Scientist: A phenylalanine on one of the target's helices has binder side chains gathered around it. The target is a thiamine phosphate synthase/TenI domain-containing protein from Gammaproteobacteria, with this sequence: MLGRQAIIGATCHSQLPLAEQAAKEGASYVAFGRFFNSTTKPGAPAASLELLDQARASLHLPICVIGGITLDNAAPLVNHGADLLAVVHGLFGAESAEEVTRRARAFNALFNS

The starting design is a 65-residue minibinder: MSIRELLIYVARELGGDNYEELPSDDPNEVRVRVIDFDLFEMRMSARRNPDGSYDPTATFFPYRQ

Here is the predicted structure of the unmutated complex.
Amino acid sequence: MLGRQAIIGATCHSQLPLAEQAAKEGASYVAFGRFFNSTTKPGAPAASLELLDQARASLHLPICVIGGITLDNAAPLVNHGADLLAVVHGLFGAESAEEVTRRARAFNALFNS
Amino acid sequence: MSIRELLIYVARELGGDNYEELPSDDPNEVRVRVIDFDLFEMRMSARRNPDGSYDPTATFFPYRQ
């Protein structure tokens, strides 16, 4: 799907029109977020599974999702059409390299189930 | 363990020798790519903050069948 060369991703927050405009402007993929709260961010997450359903129906680019993703909450994003997962604390917040590896393997398995 | 060593450790555990460190325009960034048996590609990156800490991210690129 994505090549190894420069990949231009567009950050579209929770707004489908931004993603549609980014596609017209030549983006290689679009990114939506934040989907889930963290304890450090005020306010509710603005992105939703409904956004993914709408984006999947409308866009022909890969869809990346980011924002509060963990193994406990990632499956619905994939099931609703996310093509890429961007994970930070849910992977790298683990206490050991072995646990980071176990989590990475589990995230990859979501796409093959 | 440095952040670079961590990213390489994870990549080797997932894909054996099928990983590589990717070039970056940012000298404060480490990027590693791994492929696991044609099932997925994963790219990890970490950028160094001014205080010396890192903000790592992993993006999971599934191979769609």
């Amino acid at each position: 799907m994505l090549g190894r060369q420069a990949i231009i991703g567009a950050t579209c927050h929770s707004q489908l029109p931004l993603a549609e405009q980014a596609a017209k402007e030549g983006a290689s993929y679009v990114a939506f977020g934040r989907f889930f709260n963290s304890t450090t961010k005020p306010g509710a997450p603005a992105a939703s599974l409904e956004l993914l359903d709408q984006a999947r129906a409308s866009l022909h680019l890969p869809i990346c999702v980011i924002g509060g993703i963990t193994l406990d909450n990632a499956a619905p994003l994939v099931n609703h059409g996310a093509d890429l997962l961007a994970v930070v604390h849910g992977l790298f917040g683990a206490e050991s390299a072995e646990e980071v590896t176990r989590r990475a393997r589990a995230f990859n398995a979501l796409f093959n189930s | 363990m440095s952040i670079r060593e961590l990213l390489i450790y994870v990549a080797r555990e997932l894909g054996g020798d099928n990983y590589e460190e990717l070039p970056s325009d940012d000298p404060n960034e480490v990027r590693v790519r791994v492929i696991d048996f044609d099932l997925f590609e994963m790219r990890m990156s970490a950028r160094r903050n001014p205080d010396g800490s890192y903000d790592p991210t992993a993006t999971f690129f599934p191979y769609r069948q």

How do they fit together?

Colleague: That phenylalanine is target F92. The binder's first helix lies against it and against target A97 through R105, while the binder's fourth strand forms backbone hydrogen bonds with target L85 and V87. These structures and binding effects are all model predictions, and experiments might show something different. Each variant is built on and compared with the reference, the best design so far.

Scientist: Take A58Y with R64N. Binder A58, in the fourth strand, pairs with the backbone of target V87 and touches F92; binder R64, in a loop, has no lasting partner. What happens?

Colleague: The variant ranks far lower and cannot be placed reliably on the target. Tyrosine may be too bulky beside target F92, but this pair alone cannot assign blame.

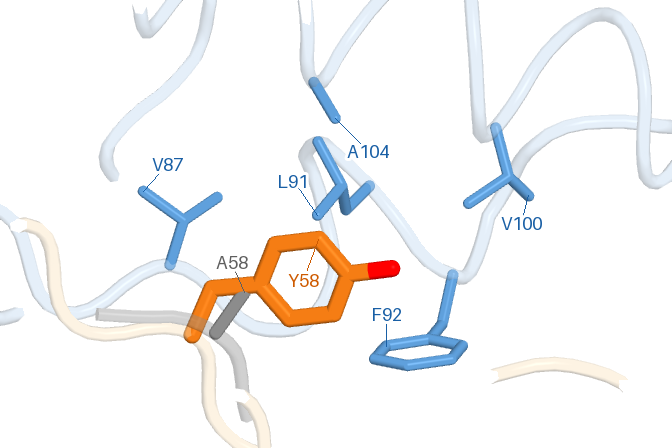
A58Y near target V87, L91 and F92, with the old side chain gray, the new one orange and target residues blue. Here and below, any dashes link polar atoms that lie close in one sampled model; some don't hold up in repeat predictions, and the text doesn't count them.

Scientist: What about F60Y? On that same strand, binder F60 hydrogen-bonds to the backbone of target L85 and nestles among L85, V87, A104, F107 and N108.

Colleague: It is expected to hurt, and no dependable bound arrangement emerges. Tyrosine adds only a hydroxyl, so this mostly nonpolar pocket probably lacks either room or a hydrogen-bond partner for it.

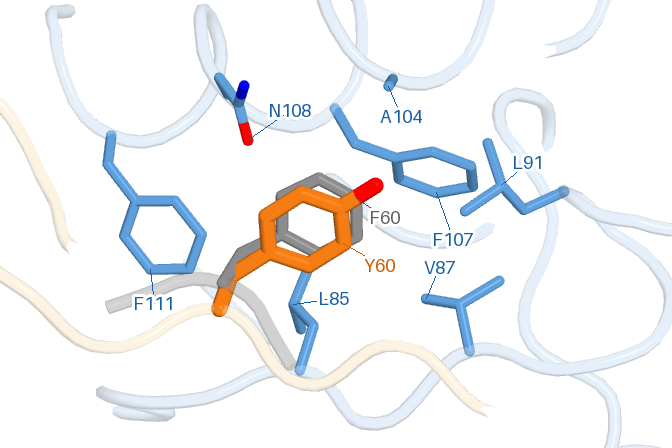
F60Y among target L85, V87, A104 and F107.

Scientist: In the first helix, binder L14 leans on target R105. How does L14Y fare?

Colleague: It is a poorer predicted binder. Its placement is uncertain, so I can only suggest that a rigid ring fits between the helices less easily than leucine.

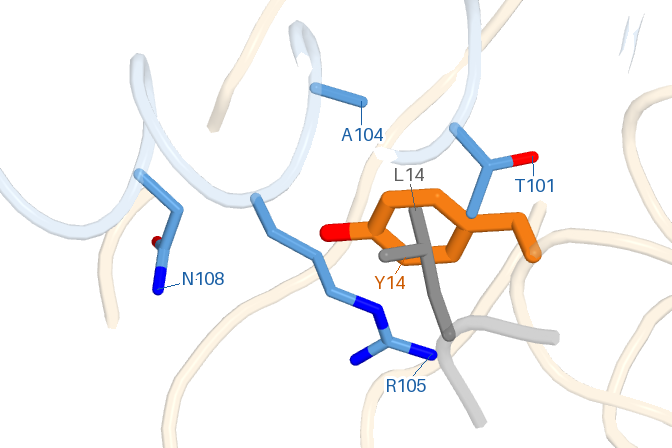
L14Y beside target T101, A104, R105 and N108.

Scientist: Consider L7F with T57V. Binder L7, in the first helix, touches target F92, and binder T57, in the fourth strand, touches target V88.

Colleague: Together they are expected to help, and both enter the reference. Binder F7 stays against target F92, which binder L6 now reaches too, and binder V57 meets target A86 as well as V88. Aromatic packing and a less polar strand surface could each contribute; their effects are not separated.

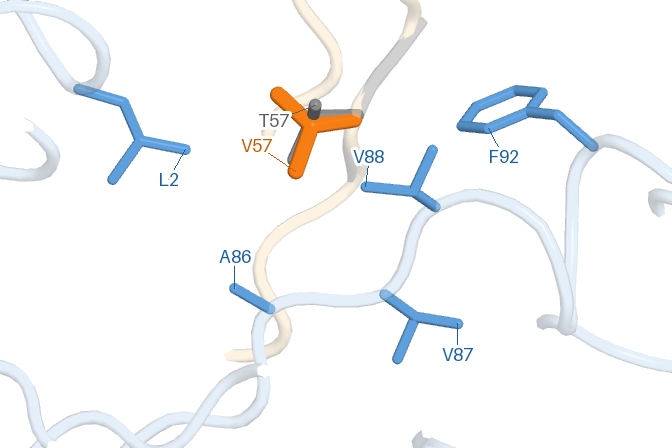
T57V with target A86, V87, V88 and F92.

Scientist: Binder M42, in the third strand, only grazes target A104. What does M42F do?

Colleague: It is predicted to be deleterious. The ring reaches target L91 as well as A104, so the contacts alone don't explain the drop. Crowding is one possibility.

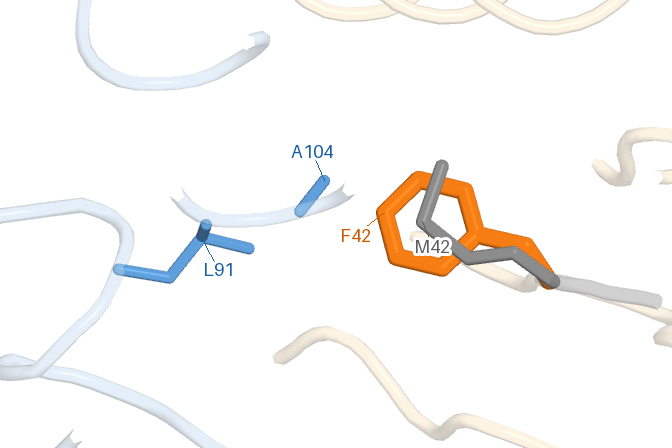
M42F next to target L91 and A104.

Scientist: And R64N alone? In the current reference, binder R64 forms a salt bridge with target D83.

Colleague: The ranking is about the same, so the reference keeps arginine. Asparagine makes no persistent contact, suggesting that the bridge is worth little. This also points to A58Y as the likelier problem in the earlier pair.

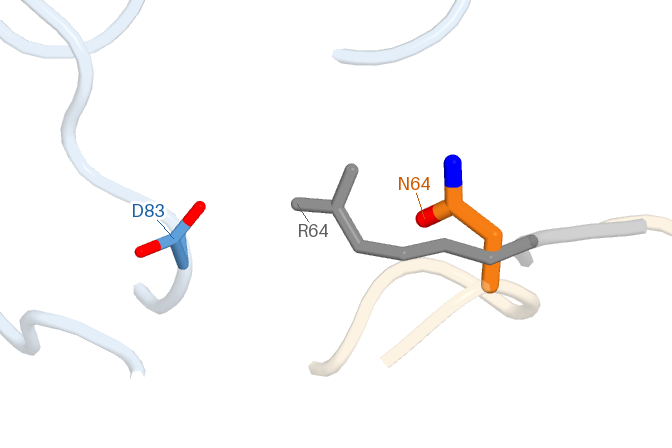
R64N near target D83.

Scientist: Suppose F7N and F60Y come together. Binder F7 rests on target F92, and binder F60 occupies the pocket around target V87, A104 and F107.

Colleague: That is a much poorer predicted binder, with no trustworthy placement. F60Y is unfavorable by itself on the starting design, and a small polar asparagine probably adds to the damage by uncovering target F92.

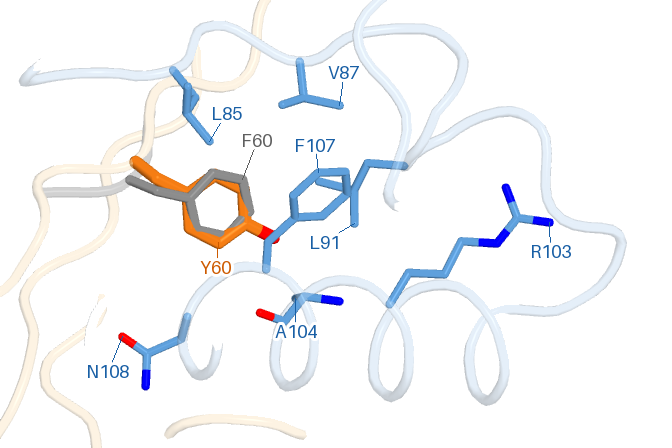
F60Y surrounded by target V87, L91, A104 and F107.

Scientist: Binder T59, in the fourth strand, touches target L84. What comes of T59Y?

Colleague: It ranks far higher and becomes the reference. The tyrosine lies across target C64 and A86, plausibly covering strand surface that threonine cannot reach. Elsewhere, binder E20 gains a salt bridge with target R4, binder F40 meets target F111, and binder F60 meets target L91. The F60 side chain loses touch with target L85 and N108, as does binder V57 with target A86, so a broader resettling may contribute.

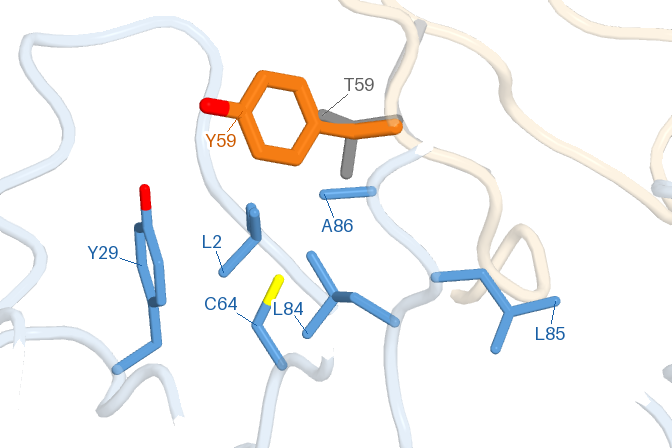
T59Y with target Y29, C64, L84 and A86.

Scientist: Nearby, binder V57 sits against target V88. How about V57M?

Colleague: It is predicted to be neutral, and valine stays. Methionine keeps target V88 and extends to I66, but the cost of ordering a flexible side chain may cancel that gain.

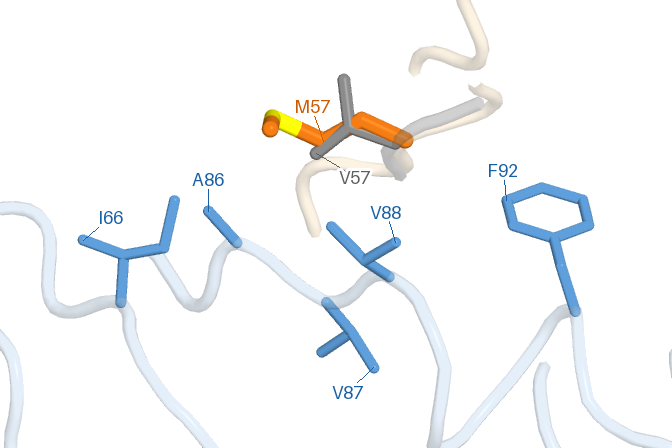
V57M beside target I66, A86 and V88.

Scientist: What of A58F with F60M? Both binder residues pair with the target's strand; A58 touches target F92, and F60 touches target V87, L91, A104 and F107.

Colleague: The pair is expected to hurt badly, and the bound structure becomes uncertain. A ring at binder position 58 might obstruct strand pairing, while methionine might fill the pocket less well than phenylalanine. Either or both could be responsible.

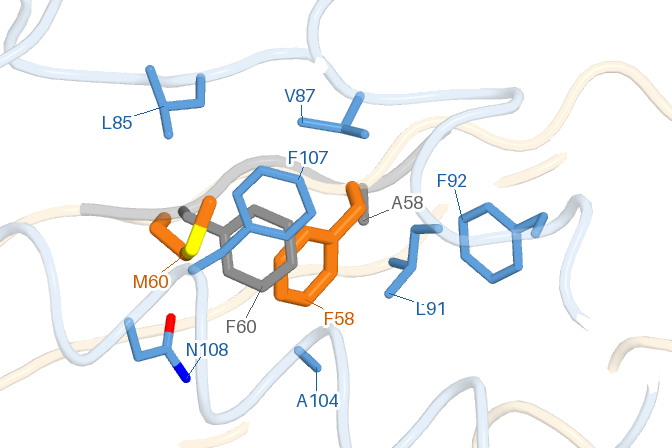
F60M and A58F among target L85, V87, F92 and F107.

Scientist: Back to binder M42, which contacts target A104. What does M42A give?

Colleague: Essentially the same rank, so methionine remains. Alanine just brushes target N108. Taken with M42F, this suggests that the position contributes little and tolerates trimming better than an added ring.

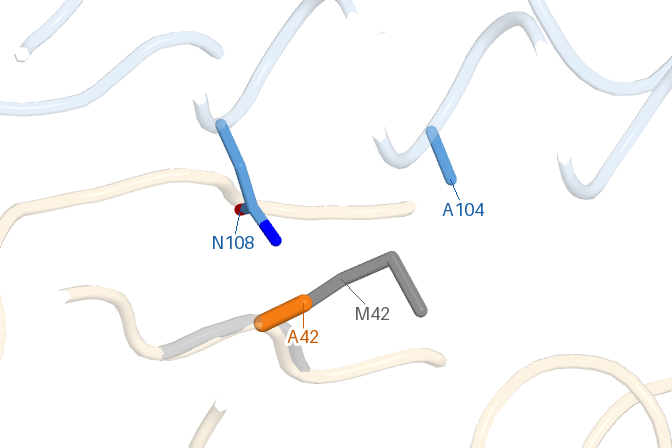
M42A near target A104 and N108.

Scientist: Binder P62, late in the fourth strand, rests against target F111. And with P62R?

Colleague: The variant ranks lower. Arginine keeps target F111, forms a salt bridge and a backbone pairing with D83, and hydrogen-bonds to the backbones of V78 and A82. However, binder E20 loses target R4, binder F40 loses target F111, and binder Y59 loses target C64. The new polar bonds, which compete with water, apparently do not repay those losses.

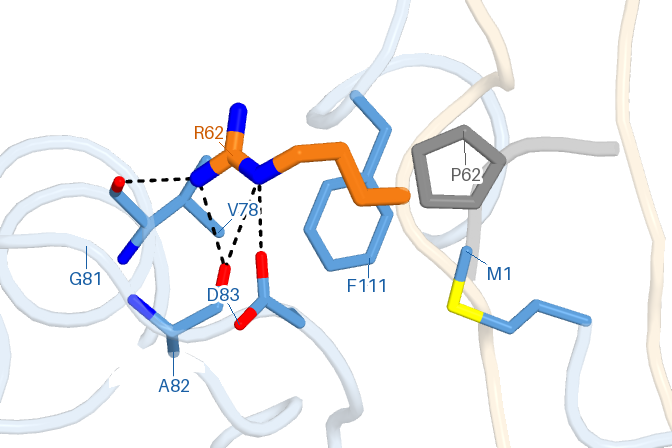
P62R with target V78, A82, D83 and F111.

Scientist: Binder M44, in the third strand, and P56, in a loop, both touch target F92. How do M44Y and P56I do together?

Colleague: They are predicted to be strongly deleterious, leaving no convincing docked structure. Tyrosine could crowd target F92, or losing proline could loosen the loop, but this variant cannot distinguish those explanations.

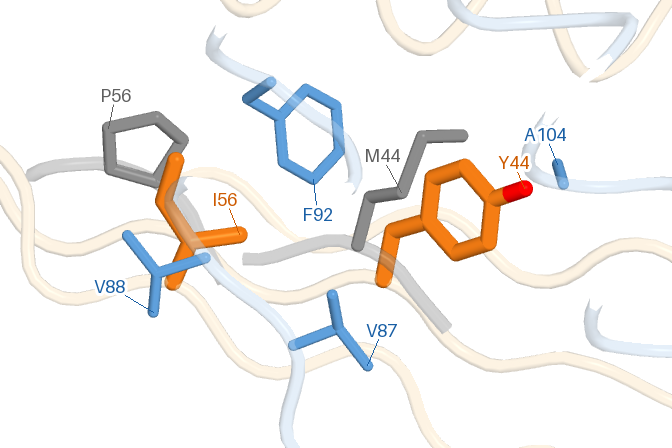
P56I and M44Y around target V87, V88 and F92.

Scientist: Then P56W alone, at that same contact with target F92?

Colleague: No real change is expected, and the reference keeps proline. Tryptophan still touches target F92; binder V57 regains target A86, while binder L6 loses target F92. Proline itself seems dispensable, which casts suspicion on M44Y without clearing P56I.

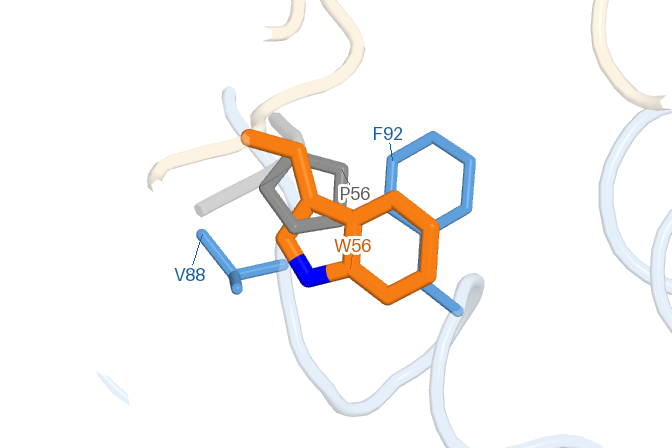
P56W beside target V88 and F92.

Scientist: Binder F61, in the fourth strand, spans target M1, L2 and L84. What is the effect of F61I?

Colleague: It makes a poorer predicted binder. Isoleucine retains only target L84. Binder R43 also loses hydrogen bonds to the backbones of target L2 and G3, and binder E20 loses its bridge to target R4. The ring's reach probably helps hold the target's N-terminal loop against the binder.

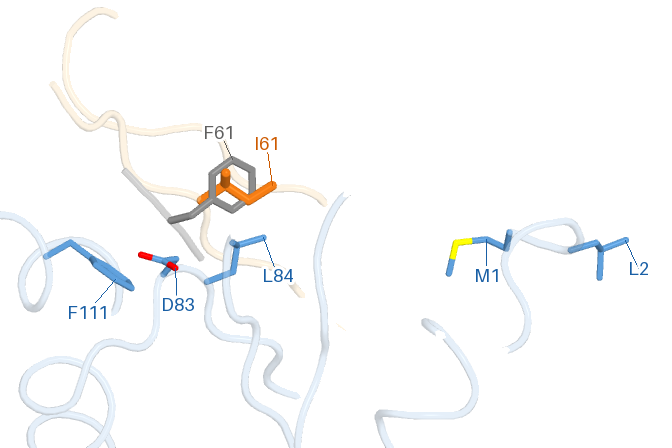
F61I with target M1, L2 and L84.

Scientist: In the second strand, binder D36 hydrogen-bonds to target N108. Where does D36E land?

Colleague: It is predicted to be beneficial and is carried into the reference. Glutamate keeps that bond and adds a salt bridge with target R105, while binder F60 regains target N108. The extra methylene likely lets the same charge reach both partners.

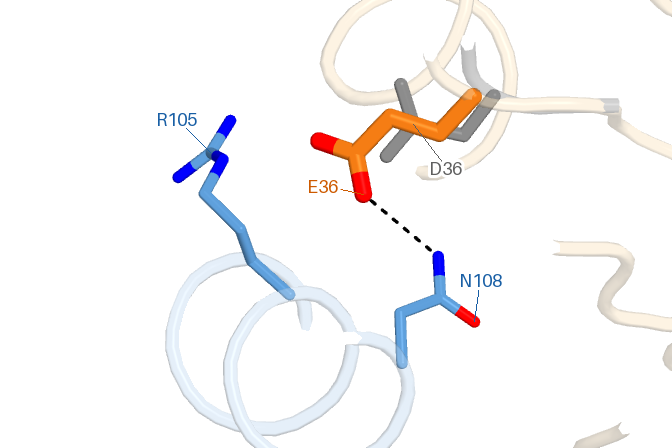
D36E next to target R105 and N108.

Scientist: Binder R43, in the third strand, hydrogen-bonds to the backbone of target G3. What about R43Y?

Colleague: That ranks far lower. Tyrosine gives up the bond and merely skims target I7. Although binder V57 regains target A86, binder E36 loses target R105 and N108, and binder F40 loses target N112. Arginine's long, hydrogen-bond-donating side chain may help seat the whole sheet.

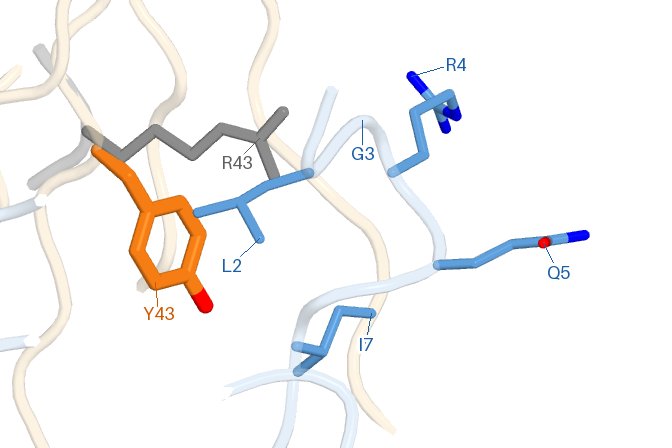
R43Y near target G3, R4 and I7.

Scientist: Binder L22, in a loop, has only glancing contact with target R4. How does L22D compare?

Colleague: It is expected to hurt a great deal. Aspartate finds no stable partner despite the nearby positive charge, and binder R33 ends up close to target R4, where they would repel. Binder E36 again loses target R105 and N108, and binder F40 loses target N112. Perhaps leucine supports the binder's own shape in a way a charged residue cannot.

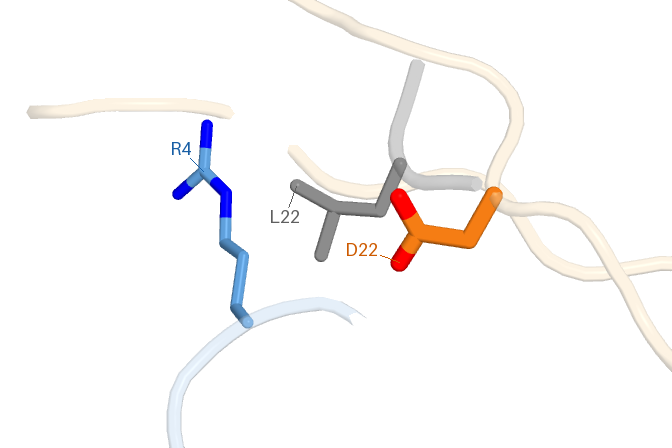
L22D beside target R4.

Scientist: Binder F40, in the third strand, covers target N108, F111 and N112. What follows from F40I?

Colleague: The replacement is predicted to be deleterious. Isoleucine keeps target N108 and F111 but misses N112, and the side chain of binder F60 trades target N108 for L85. A broad ring seems to cover this helix face better than a short, branched side chain.

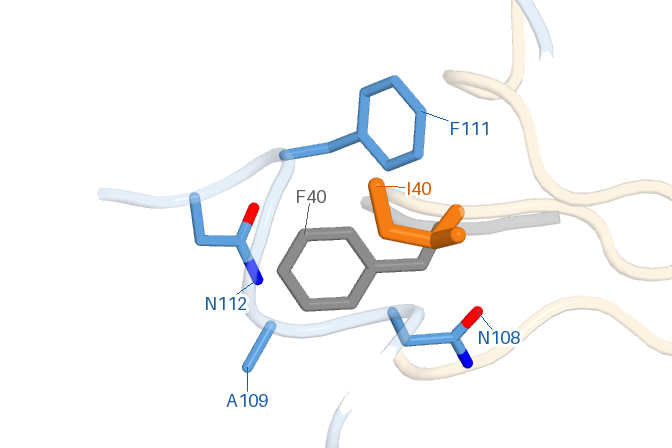
F40I against target N108, F111 and N112.

Scientist: Which design ranks highest overall?

Colleague: The one carrying L7F, D36E, T57V and T59Y. It is a far better predicted binder than the start, with a confidently modelled interface. Its sequence is: MSIRELFIYVARELGGDNYEELPSDDPNEVRVRVIEFDLFEMRMSARRNPDGSYDPVAYFFPYRQ

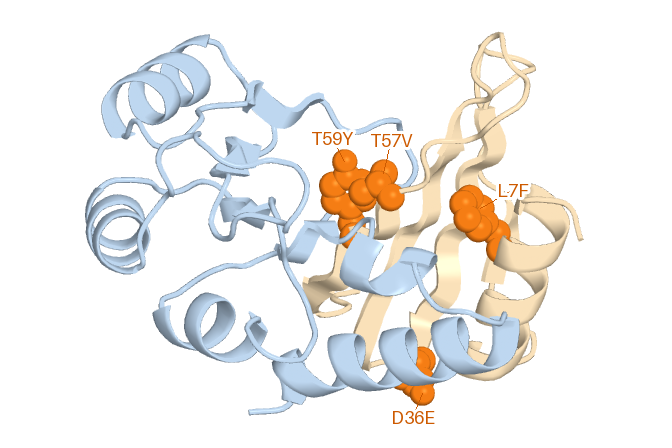
The whole final complex, with the target pale blue, the binder pale orange and side chains that differ from the start as orange spheres.

Scientist: So what does this target want from a binder?

Colleague: The predictions favor a strand paired with target L85 and V87, bearing well-matched side chains: probably a small one at binder position 58, tyrosine at 59 over target C64 and A86, phenylalanine at 60 in the nonpolar pocket, and phenylalanine at 61 toward target L2 and L84. They also favor nonpolar cover around target F92 and V88, with binder F7 and V57 supported only as a pair, and a ring at binder position 40 against target F111 and N112. Among polar contacts, they prefer glutamate at binder position 36, reaching target R105 and N108, and arginine at 43, bonding to the target's N-terminal backbone.

On the binder, they argue against a hydroxyl on the ring at 60, tyrosine at 14 or 43, phenylalanine at 42, isoleucine at 40 or 61, arginine at 62 and aspartate at 22. Positions 56, 57 and 64 allow some latitude, and 42 can shrink. An added contact is not enough to improve predicted binding, so judge each replacement by what the rest of the interface keeps as well.